Q: Which surface does this nanobody cover on its target, an anti-sigma factor antagonist from Amycolatopsis?
Target: MTGDGMGPPPGPAQEQLLTLTVDEHDDAVVLTLTGEVDGLTAARLRDAVTWALAELDGRVLVLDLTAVGFLGAPGLRLLFDTAALAAMVPGYRTLRVVVDRNRPVPGPLEITGLDKVLALYHEVSDALAG
Starting nanobody: QVQLVESGGGLVQAGGSLRLSCAASGSISSLYAMGWYRQAPGKERELVAAINSGSGRTYYADSVKGRFTISRDNAKNTVYLQMNSLKPEDTAVYYCAAPGKEIFYTYWGQGTQVTVSS

Predicted starting complex, target first:
């Protein structure tokens, strides 16, 4: 709660734990994450997802997690909540998520069953082709 | 490197209107969108309205559709929230917010209180 939006933005050192970029395409909005998604950084991902879902304008949302080194329980909960919110968007969109099968992120998705709620891809180009 | 300054809050009777303004300065060409959050005491902050910096597409939370209108004056780099038919449930601190797109980072204003009396 504190520091998440009530004062000046956090400094660059806090951003180095998790970096997010937005890339807009004609048919998609791609959020690319680098770093770790845990209790310290999940609020930033939640914020980005909130804005992206509001601004989709008929496009699909793609989360590129290939550069994520750690996805903790708060991040997993956020992915579940994001999938639920996306399903409520008019025109219904399944949340598309890109993972590197050789990194740690796919395991937690499978254990929690999120792989059955998300549309998983291994390259952004595949997620865009849909 | 983006500063947001809100104005226009205050006390108003139910059924009344207020217009909030948010002037942006600094590296504004890097913004993805601008919009308004609100937070009532004891509640989570919620996105109320937004306008995309490129397309101008607007978003409204269901609780305000038909009553609130977001608009942009590009010459002044200012976004407005026209709030009509106000209800006591609209009472909250309203925050201007603007995320960047190249490095996603949301800039926040200081907030302006809106109080709707019954």
């Amino acid at each position: 709660m504190t520091g998440d939006g009530m004062g000046p933005p956090p400094g660059p050192a806090q951003e180095q734990l998790l970096t997010l970029t937005v890339d807009e395409h004609d048919d998609a909005v791609v959020l690319t994450l680098t770093g770790e998604v845990d209790g310290l950084t999940a609020a930033r991902l939640r914020d980005a997802v909130t804005w992206a879902l509001a601004e989709l304008d008929g496009r699909v949302l793609v989360l590129d997690l290939t550069a994520v080194g750690f996805l903790g329980a708060p991040g997993l909960r956020l992915l579940f909540d994001t999938a639920a919110l996306a399903a409520m968007v008019p025109g219904y969109r399944t949340l598309r998520v890109v993972v590197d099968r050789n990194r740690p992120v796919p395991g937690p998705l499978e254990i929690t069953g999120l792989d059955k709620v998300l549309a998983l891809y291994h390259e952004v180009s595949d997620a865009l082709a849909g | 490197q983006v500063q947001l300054v809100e104005s226009g809050g205050g006390l108003v009777q139910a059924g009344g209107s207020l217009r909030l303004s948010c002037a942006a300065s600094g590296s504004i060409s890097s913004l993805y969108a601008m919009g308004w959050y609100r937070q009532a005491p004891g509640k989570e902050r919620e996105l109320v309205a937004a306008i995309n910096s490129g397309s101008g597409r607007t978003y409204y939370a269901d609780s305000v559709k038909g009553r609130f209108t977001i608009s942009r004056d590009n010459a002044k780099n200012t976004v407005y929230l026209q709030m009509n038919s106000l209800k006591p449930e609209d009472t909250a601190v309203y925050y201007c917010a603007a995320p960047g797109k190249e490095i996603f980072y949301t800039y926040w204003g200081q907030g302006t209180q809106v109080t709707v009396s019954s």

A: It covers a helix bearing Asp47, Trp51 and Glu55, the neighbouring strand from Leu20 to Glu24, and a proline-rich loop near the N-terminus. Numbering is sequential along each chain, not by an antibody scheme. Every structure and outcome here is a computed prediction rather than a measurement.

Q: The binder's Ala33, in CDR1, rests on the target's Trp51. Is binding lost with A33T?

A: No, a gain is predicted, and this mutant becomes the running best. Threonine keeps the Trp51 contact and hydrogen-bonds to the target's Glu55, which probably explains the improvement.

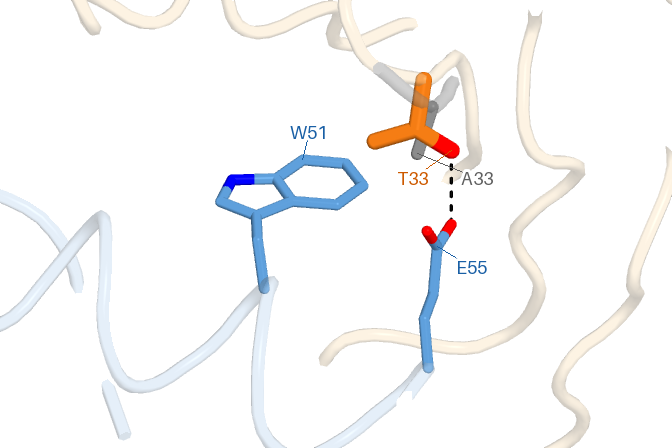
A33T beside the target's Trp51 and Glu55, with the old side chain gray, the new one orange and target residues blue. Throughout, dashed lines are the polar contacts of just the one model drawn; some don't hold up in repeat predictions, and the text doesn't count them.

Q: The binder's Tyr32 meets the target's Val22, Glu24 and Glu55, while Arg57 in CDR2 forms a salt bridge with the target's Asp57. What consequence do Y32W and R57H have?

A: Predicted binding becomes stronger, and both swaps carry forward. Tryptophan also reaches the target's Val29, Trp51 and Ala52, and hydrogen-bonds to Glu24 instead of Glu55. Histidine hydrogen-bonds to Asp57 and removes a positive charge near the target's Arg59. Broader packing or reduced repulsion could be responsible.

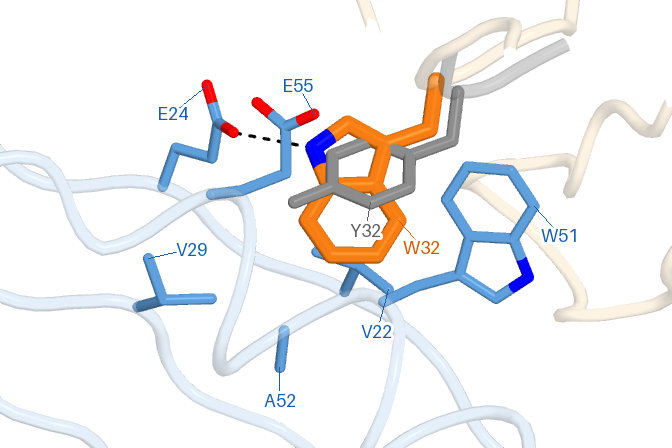
Y32W with the target's Val22, Glu24, Val29, Trp51, Ala52 and Glu55.

Q: The binder's Thr33 touches the target's Trp51 and hydrogen-bonds to Glu55. How does T33A alter recognition?

A: Recognition worsens in the prediction, so threonine stays. Alanine touches both residues without the hydrogen bond, and the binder's Thr106 loses its bond to the target's Asp47. The hydroxyl seems useful in this setting.

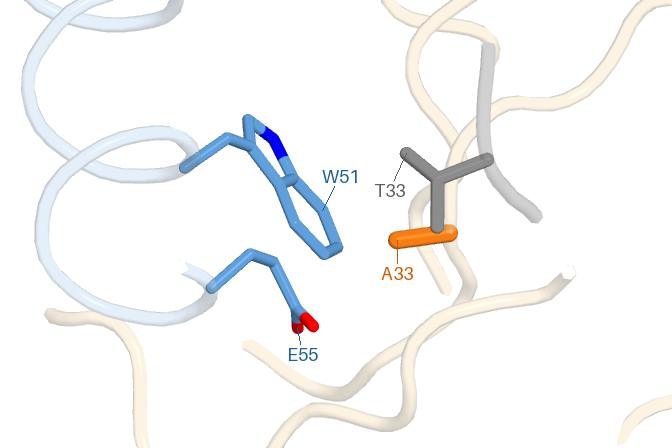
T33A with the target's Trp51 and Glu55.

Q: The binder's Tyr105, in CDR3, lies along the target's Pro9, Pro10 and Pro12, hydrogen-bonding to the Pro9 backbone. Would Y105W disrupt binding?

A: Yes, predicted binding is severely disrupted, and no reliable arrangement emerges. Aromatic rings often stack well on proline, but tryptophan's larger shape may fit this loop poorly.

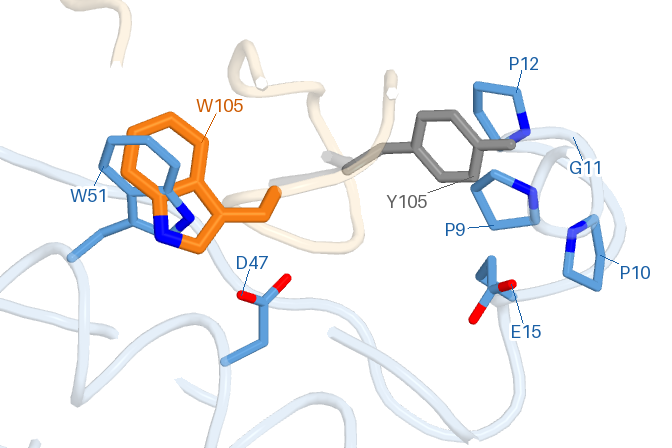
Y105W laid onto the earlier pose, near the target's Pro9, Pro10 and Pro12.

Q: The binder's His57 contacts the target's Glu55 and Asp57, and Tyr105 covers the prolines. Are H57L and Y105S likely to be harmful?

A: Yes, likely very harmful, with the binder's placement left uncertain. Leucine cannot hydrogen-bond to Asp57, and serine has no ring for the prolines. Either loss could matter.

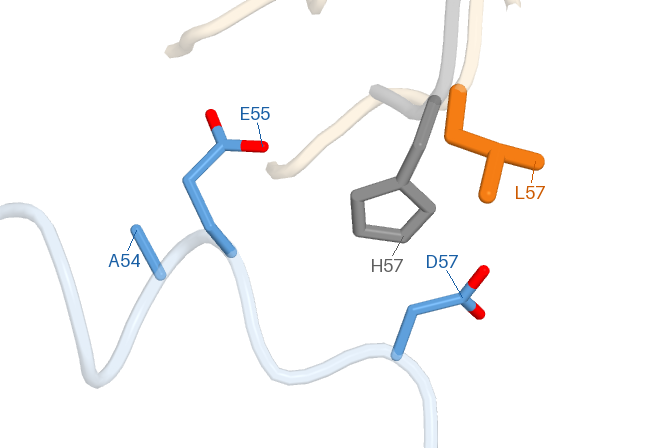
H57L laid onto the earlier pose, beside the target's Ala54, Glu55 and Asp57.

Q: With the binder's Tyr105 still against those prolines, can you tell me whether Y105K improves or worsens binding?

A: It greatly worsens predicted binding and yields no trustworthy complex. A flexible, charged chain is probably a poor substitute for tyrosine's flat face.

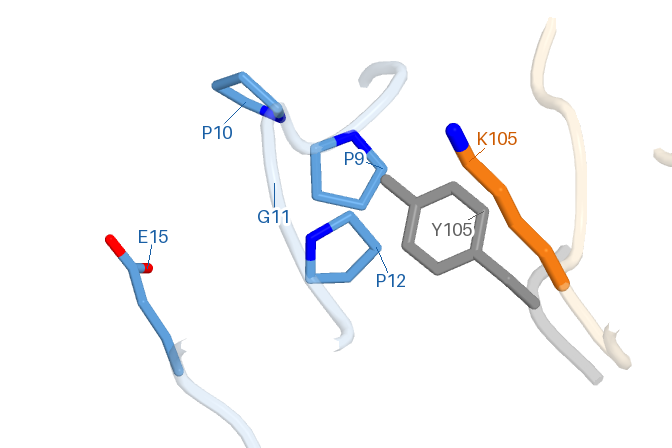
Y105K near the target's Pro9, Pro10, Pro12 and Glu15.

Q: The binder's Phe104 sits among the target's Leu20, Asp47, Ala48 and Trp51, with a backbone hydrogen bond to Leu20. Its Thr106 hydrogen-bonds to Asp47. Is binding lost with F104T and T106M?

A: Yes, predicted binding declines sharply, without a dependable pose. Threonine may leave the space between strand and helix underfilled, though the two swaps cannot be separated.

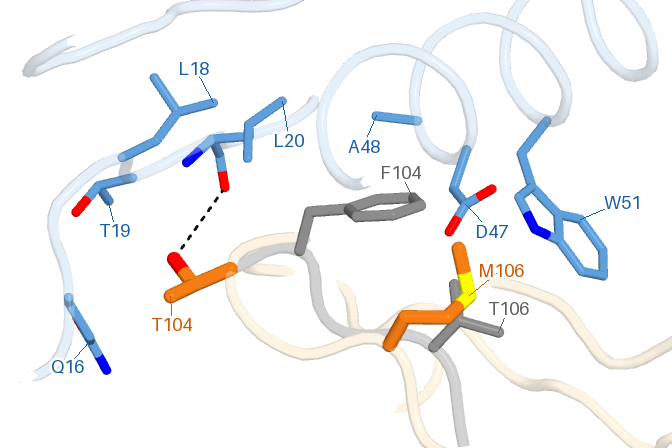
F104T and T106M near the target's Leu20, Asp47, Ala48 and Trp51.

Q: The binder's Trp32 spans the target's strand and helix, Glu102 grazes its Leu20 and Thr21, and Thr106 bonds to its Asp47. What follows from W32Y, E102R and T106I?

A: Predicted binding becomes much weaker, and the docking is unresolved. Losing tryptophan's broad coverage is a plausible cause, but this mutant isolates none of its swaps.

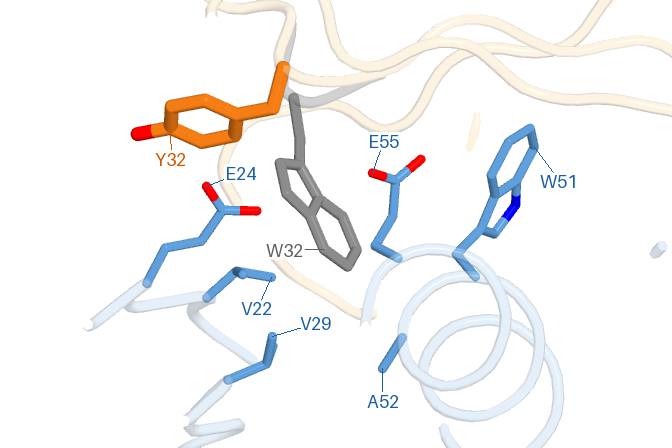
W32Y laid onto the earlier pose, with the target's Val22, Glu24, Val29 and Trp51.

Q: The binder's Thr33 meets the target's Trp51 and Glu55, and Tyr59 in CDR2 rests on its Ala54. How do T33I and Y59F alter recognition?

A: Modelled recognition worsens greatly, leaving no credible pose. Both swaps remove a hydroxyl, and isoleucine adds nonpolar bulk that may crowd Trp51 or Glu55. Which swap matters more is unknown.

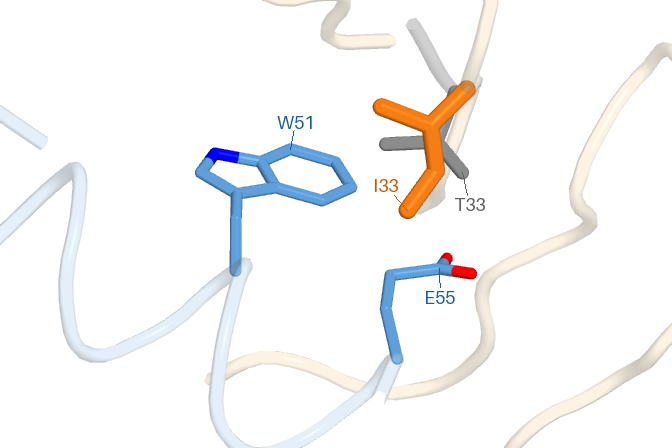
T33I laid onto the earlier pose, beside the target's Trp51 and Glu55.

Q: The binder's Ala50, in CDR2, lies against the target's Trp51. Would A50Q disrupt binding?

A: Yes, badly, according to the prediction, which cannot place the binder with confidence. There is probably too little room beside Trp51 for a longer, polar side chain.

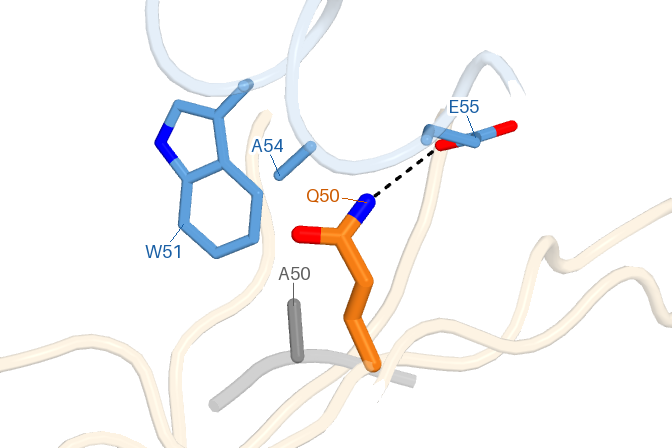
A50Q with the target's Trp51, Ala54 and Glu55.

Q: In CDR3, the binder's Lys101 makes a backbone hydrogen bond with the target's Val22, and Ile103 brushes its Thr19, Leu20 and Thr21. Are K101L and I103V likely to be harmful?

A: Yes, a large loss is predicted, with no settled pose. The contacts don't explain it, since neither original side chain does much visible work.

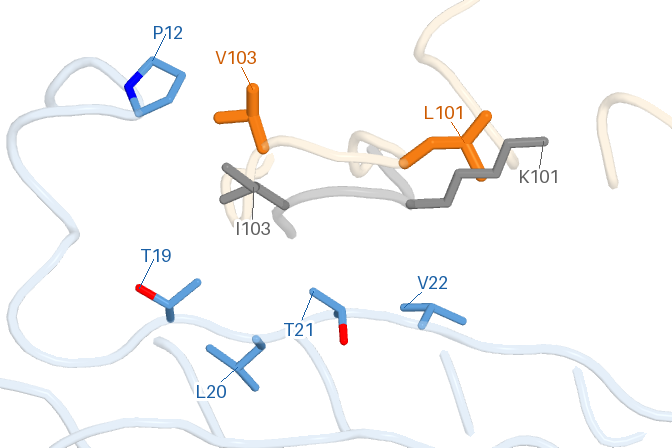
K101L and I103V laid onto the earlier pose, near the target's Pro12 and Thr19 through Val22.

Q: The binder's Thr33 and Thr106 hydrogen-bond to the target's Glu55 and Asp47 respectively, while Glu102 skims its strand. Do T33A, E102R and T106I together improve or worsen binding?

A: They improve predicted binding, making this the running best. Ala33 still touches Trp51 and Glu55, Ile106 leans on Asp47, and Arg102 remains peripheral. The binder's Tyr37 and His57 gain hydrogen bonds to the target's Trp51 and Ala54 backbone, respectively. Since T33A alone scores worse, the CDR3 swaps apparently outweigh or change its effect. Their earlier poor showing came alongside W32Y, which casts more suspicion on that swap.

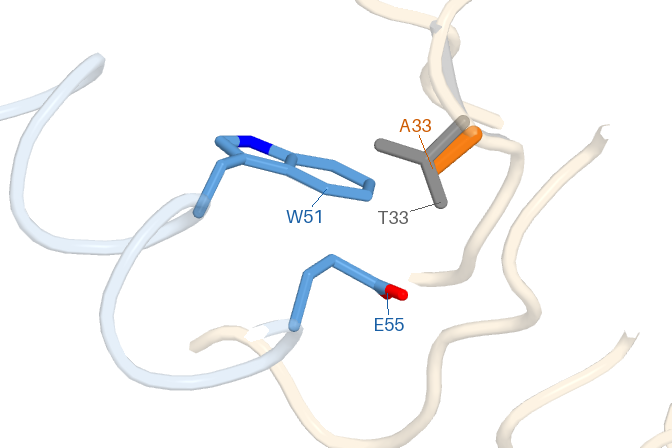
T33A beside the target's Trp51 and Glu55.

Q: The binder's Ile51, in CDR2, only grazes the target's Glu55, while Phe104 sits between its Leu20 and the helix. Is binding lost with I51L and F104I?

A: Yes, predicted binding falls steeply. Leu51 remains marginal. Ile104 keeps the backbone bond to Leu20 and reaches the target's Val22 and Arg44, but no longer packs against Asp47 or Trp51. The missing ring is the likelier cause, though it is not isolated.

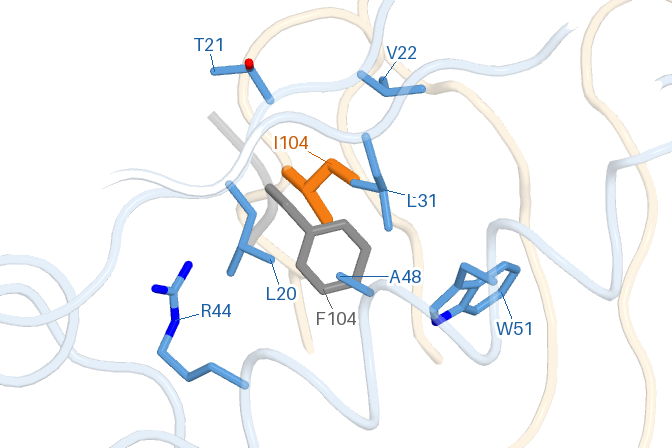
F104I with the target's Leu20, Val22, Arg44, Ala48 and Trp51.

Q: The binder's Gly100, in CDR3, has no lasting contact with the target. What consequence does G100Q have?

A: Essentially none; predicted binding is about the same, and the running best keeps glycine. Glutamine also finds no steady partner, which may explain the tolerance. The backbone bond to the target's Val22 passes from the binder's Lys101 to Arg102.

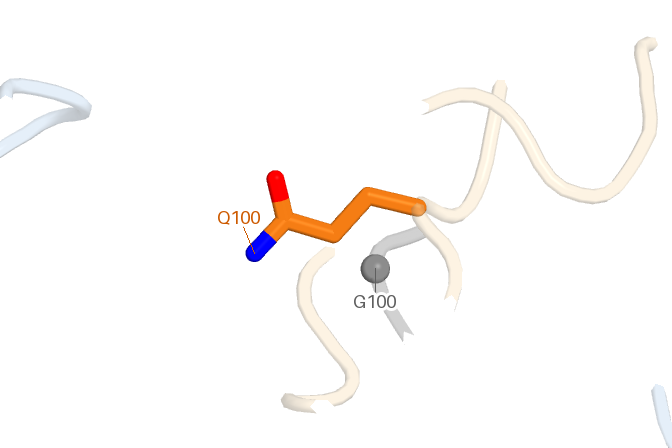
G100Q, with no target residue close enough to be drawn.

Q: The binder's Trp32 bridges strand and helix, Lys101 pairs with the target's Val22 backbone, and Ile106 touches its Asp47. How do W32Y, K101R and I106T alter recognition?

A: Predicted recognition worsens. Arg101 gains a salt bridge with the target's Glu24 and Thr106 hydrogen-bonds to Asp47, but Tyr32 loses the target's Val29 and Ala52, along with the hydrogen bond to Glu24. The new polar contacts may not compensate for the reduced packing.

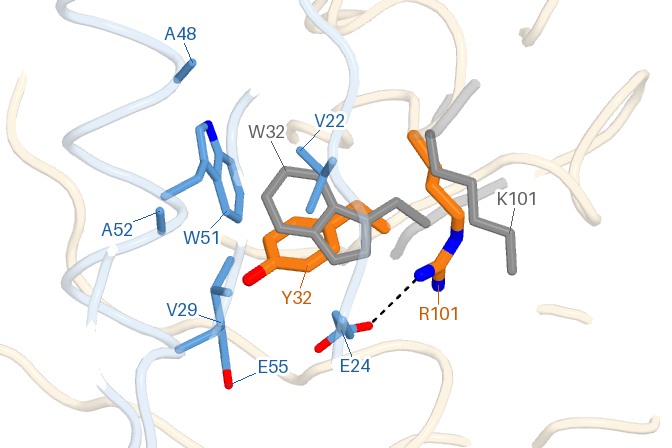
W32Y and K101R with the target's Val22, Glu24, Val29, Trp51 and Glu55.

Q: The binder's Trp32 hydrogen-bonds to the target's Glu24, Ala97 in CDR3 lightly touches its Trp51, and Tyr105 covers Pro9 and Pro10. Would W32F, A97L and Y105W disrupt binding?

A: Yes, modelled binding suffers heavily and the binder shifts. Leu97 presses on Trp51, but Phe32 loses the Glu24 bond and the target's Val29, and Trp105 retains only Pro10. Y105W is a suspect, given its poor result alone.

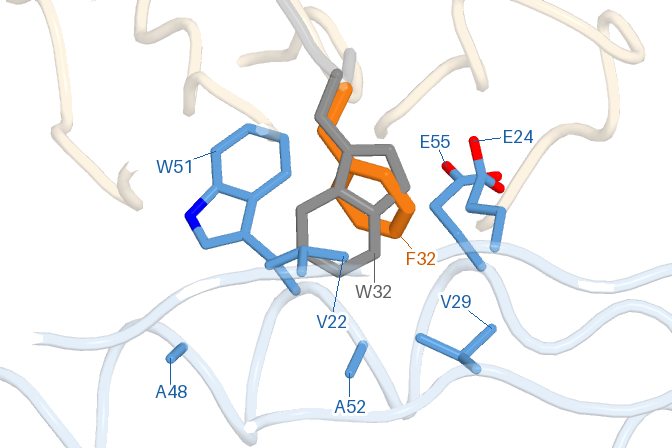
W32F with the target's Val22, Glu24, Val29, Trp51 and Glu55.

Q: The binder's Ala33 touches the target's Trp51 and Glu55, Ile106 meets its Asp47, and Tyr107 has no steady partner. Are A33G, I106P and Y107K likely to be harmful?

A: Yes, likely very harmful, and the modelled pose moves. Gly33 hardly reaches Trp51, neither Pro106 nor Lys107 holds a contact, and the binder's Tyr37 loses its bond to Trp51. Glycine and proline may also reshape their loops.

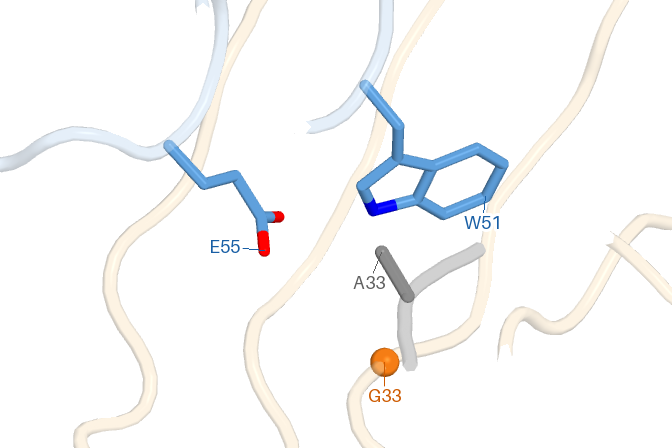
A33G with the target's Trp51 and Glu55.

Q: The binder's Pro99, in CDR3, rests on the target's Trp51. Can you tell me whether P99Q improves or worsens binding?

A: It worsens predicted binding greatly, and no convincing complex forms. Proline probably supplies both a compact surface for Trp51 and a backbone restraint that shapes CDR3.

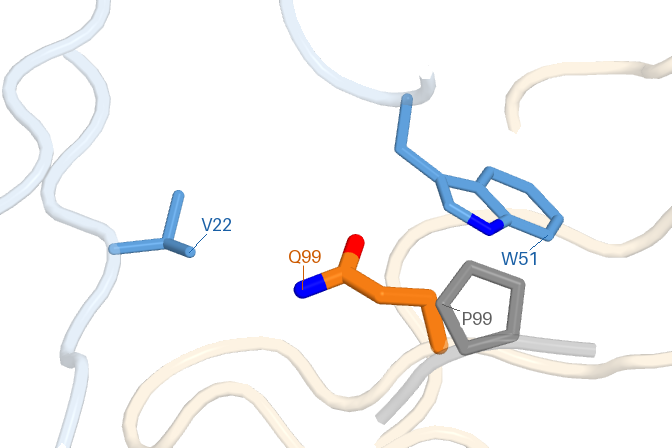
P99Q with the target's Val22 and Trp51.

Q: Which design is best overall?

A: The one carrying Y32W, R57H, E102R and T106I, with position 33 back at alanine. It is predicted to bind far better than the start, with a confidently modelled interface.
Final nanobody: QVQLVESGGGLVQAGGSLRLSCAASGSISSLWAMGWYRQAPGKERELVAAINSGSGHTYYADSVKGRFTISRDNAKNTVYLQMNSLKPEDTAVYYCAAPGKRIFYIYWGQGTQVTVSS

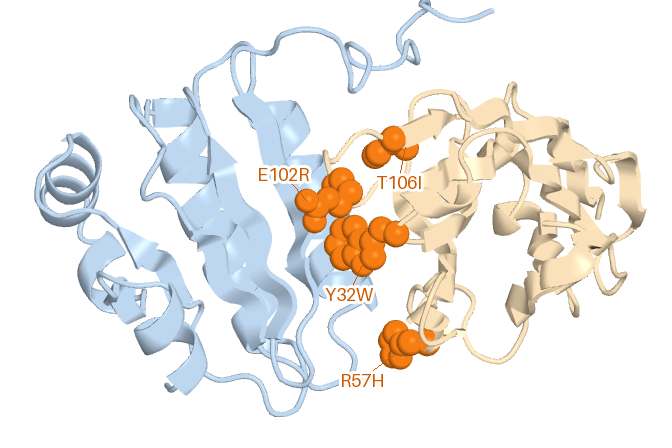
The whole final complex, with the target pale blue, the binder pale orange and side chains that differ from the start as orange spheres.

Q: What does this target want from a binder?

A: The predictions favor a close fit around the target's Trp51: compact residues at binder positions 33, 50 and 99, supported by the framework's Tyr37 and Leu47. Position 33 takes alanine or threonine, depending on the other swaps.

They also favor three aromatics on the binder: Trp32 across strand and helix, Phe104 between the target's Leu20 and Trp51, and Tyr105 on the prolines. Only Tyr105 is tested by single swaps. The binder's Asn52 and His57 offer hydrogen bonds to the target's acidic Glu24, Glu55 and Asp57, while the CDR3 backbone pairs with its Leu20 and Val22. Arg102 and Ile106 are favored as a pair with Trp32 present, and position 100 tolerates glutamine.

The predictions argue against glutamine at binder positions 50 and 99, tryptophan or lysine at 105, and, less conclusively, smaller side chains at 32 and 104.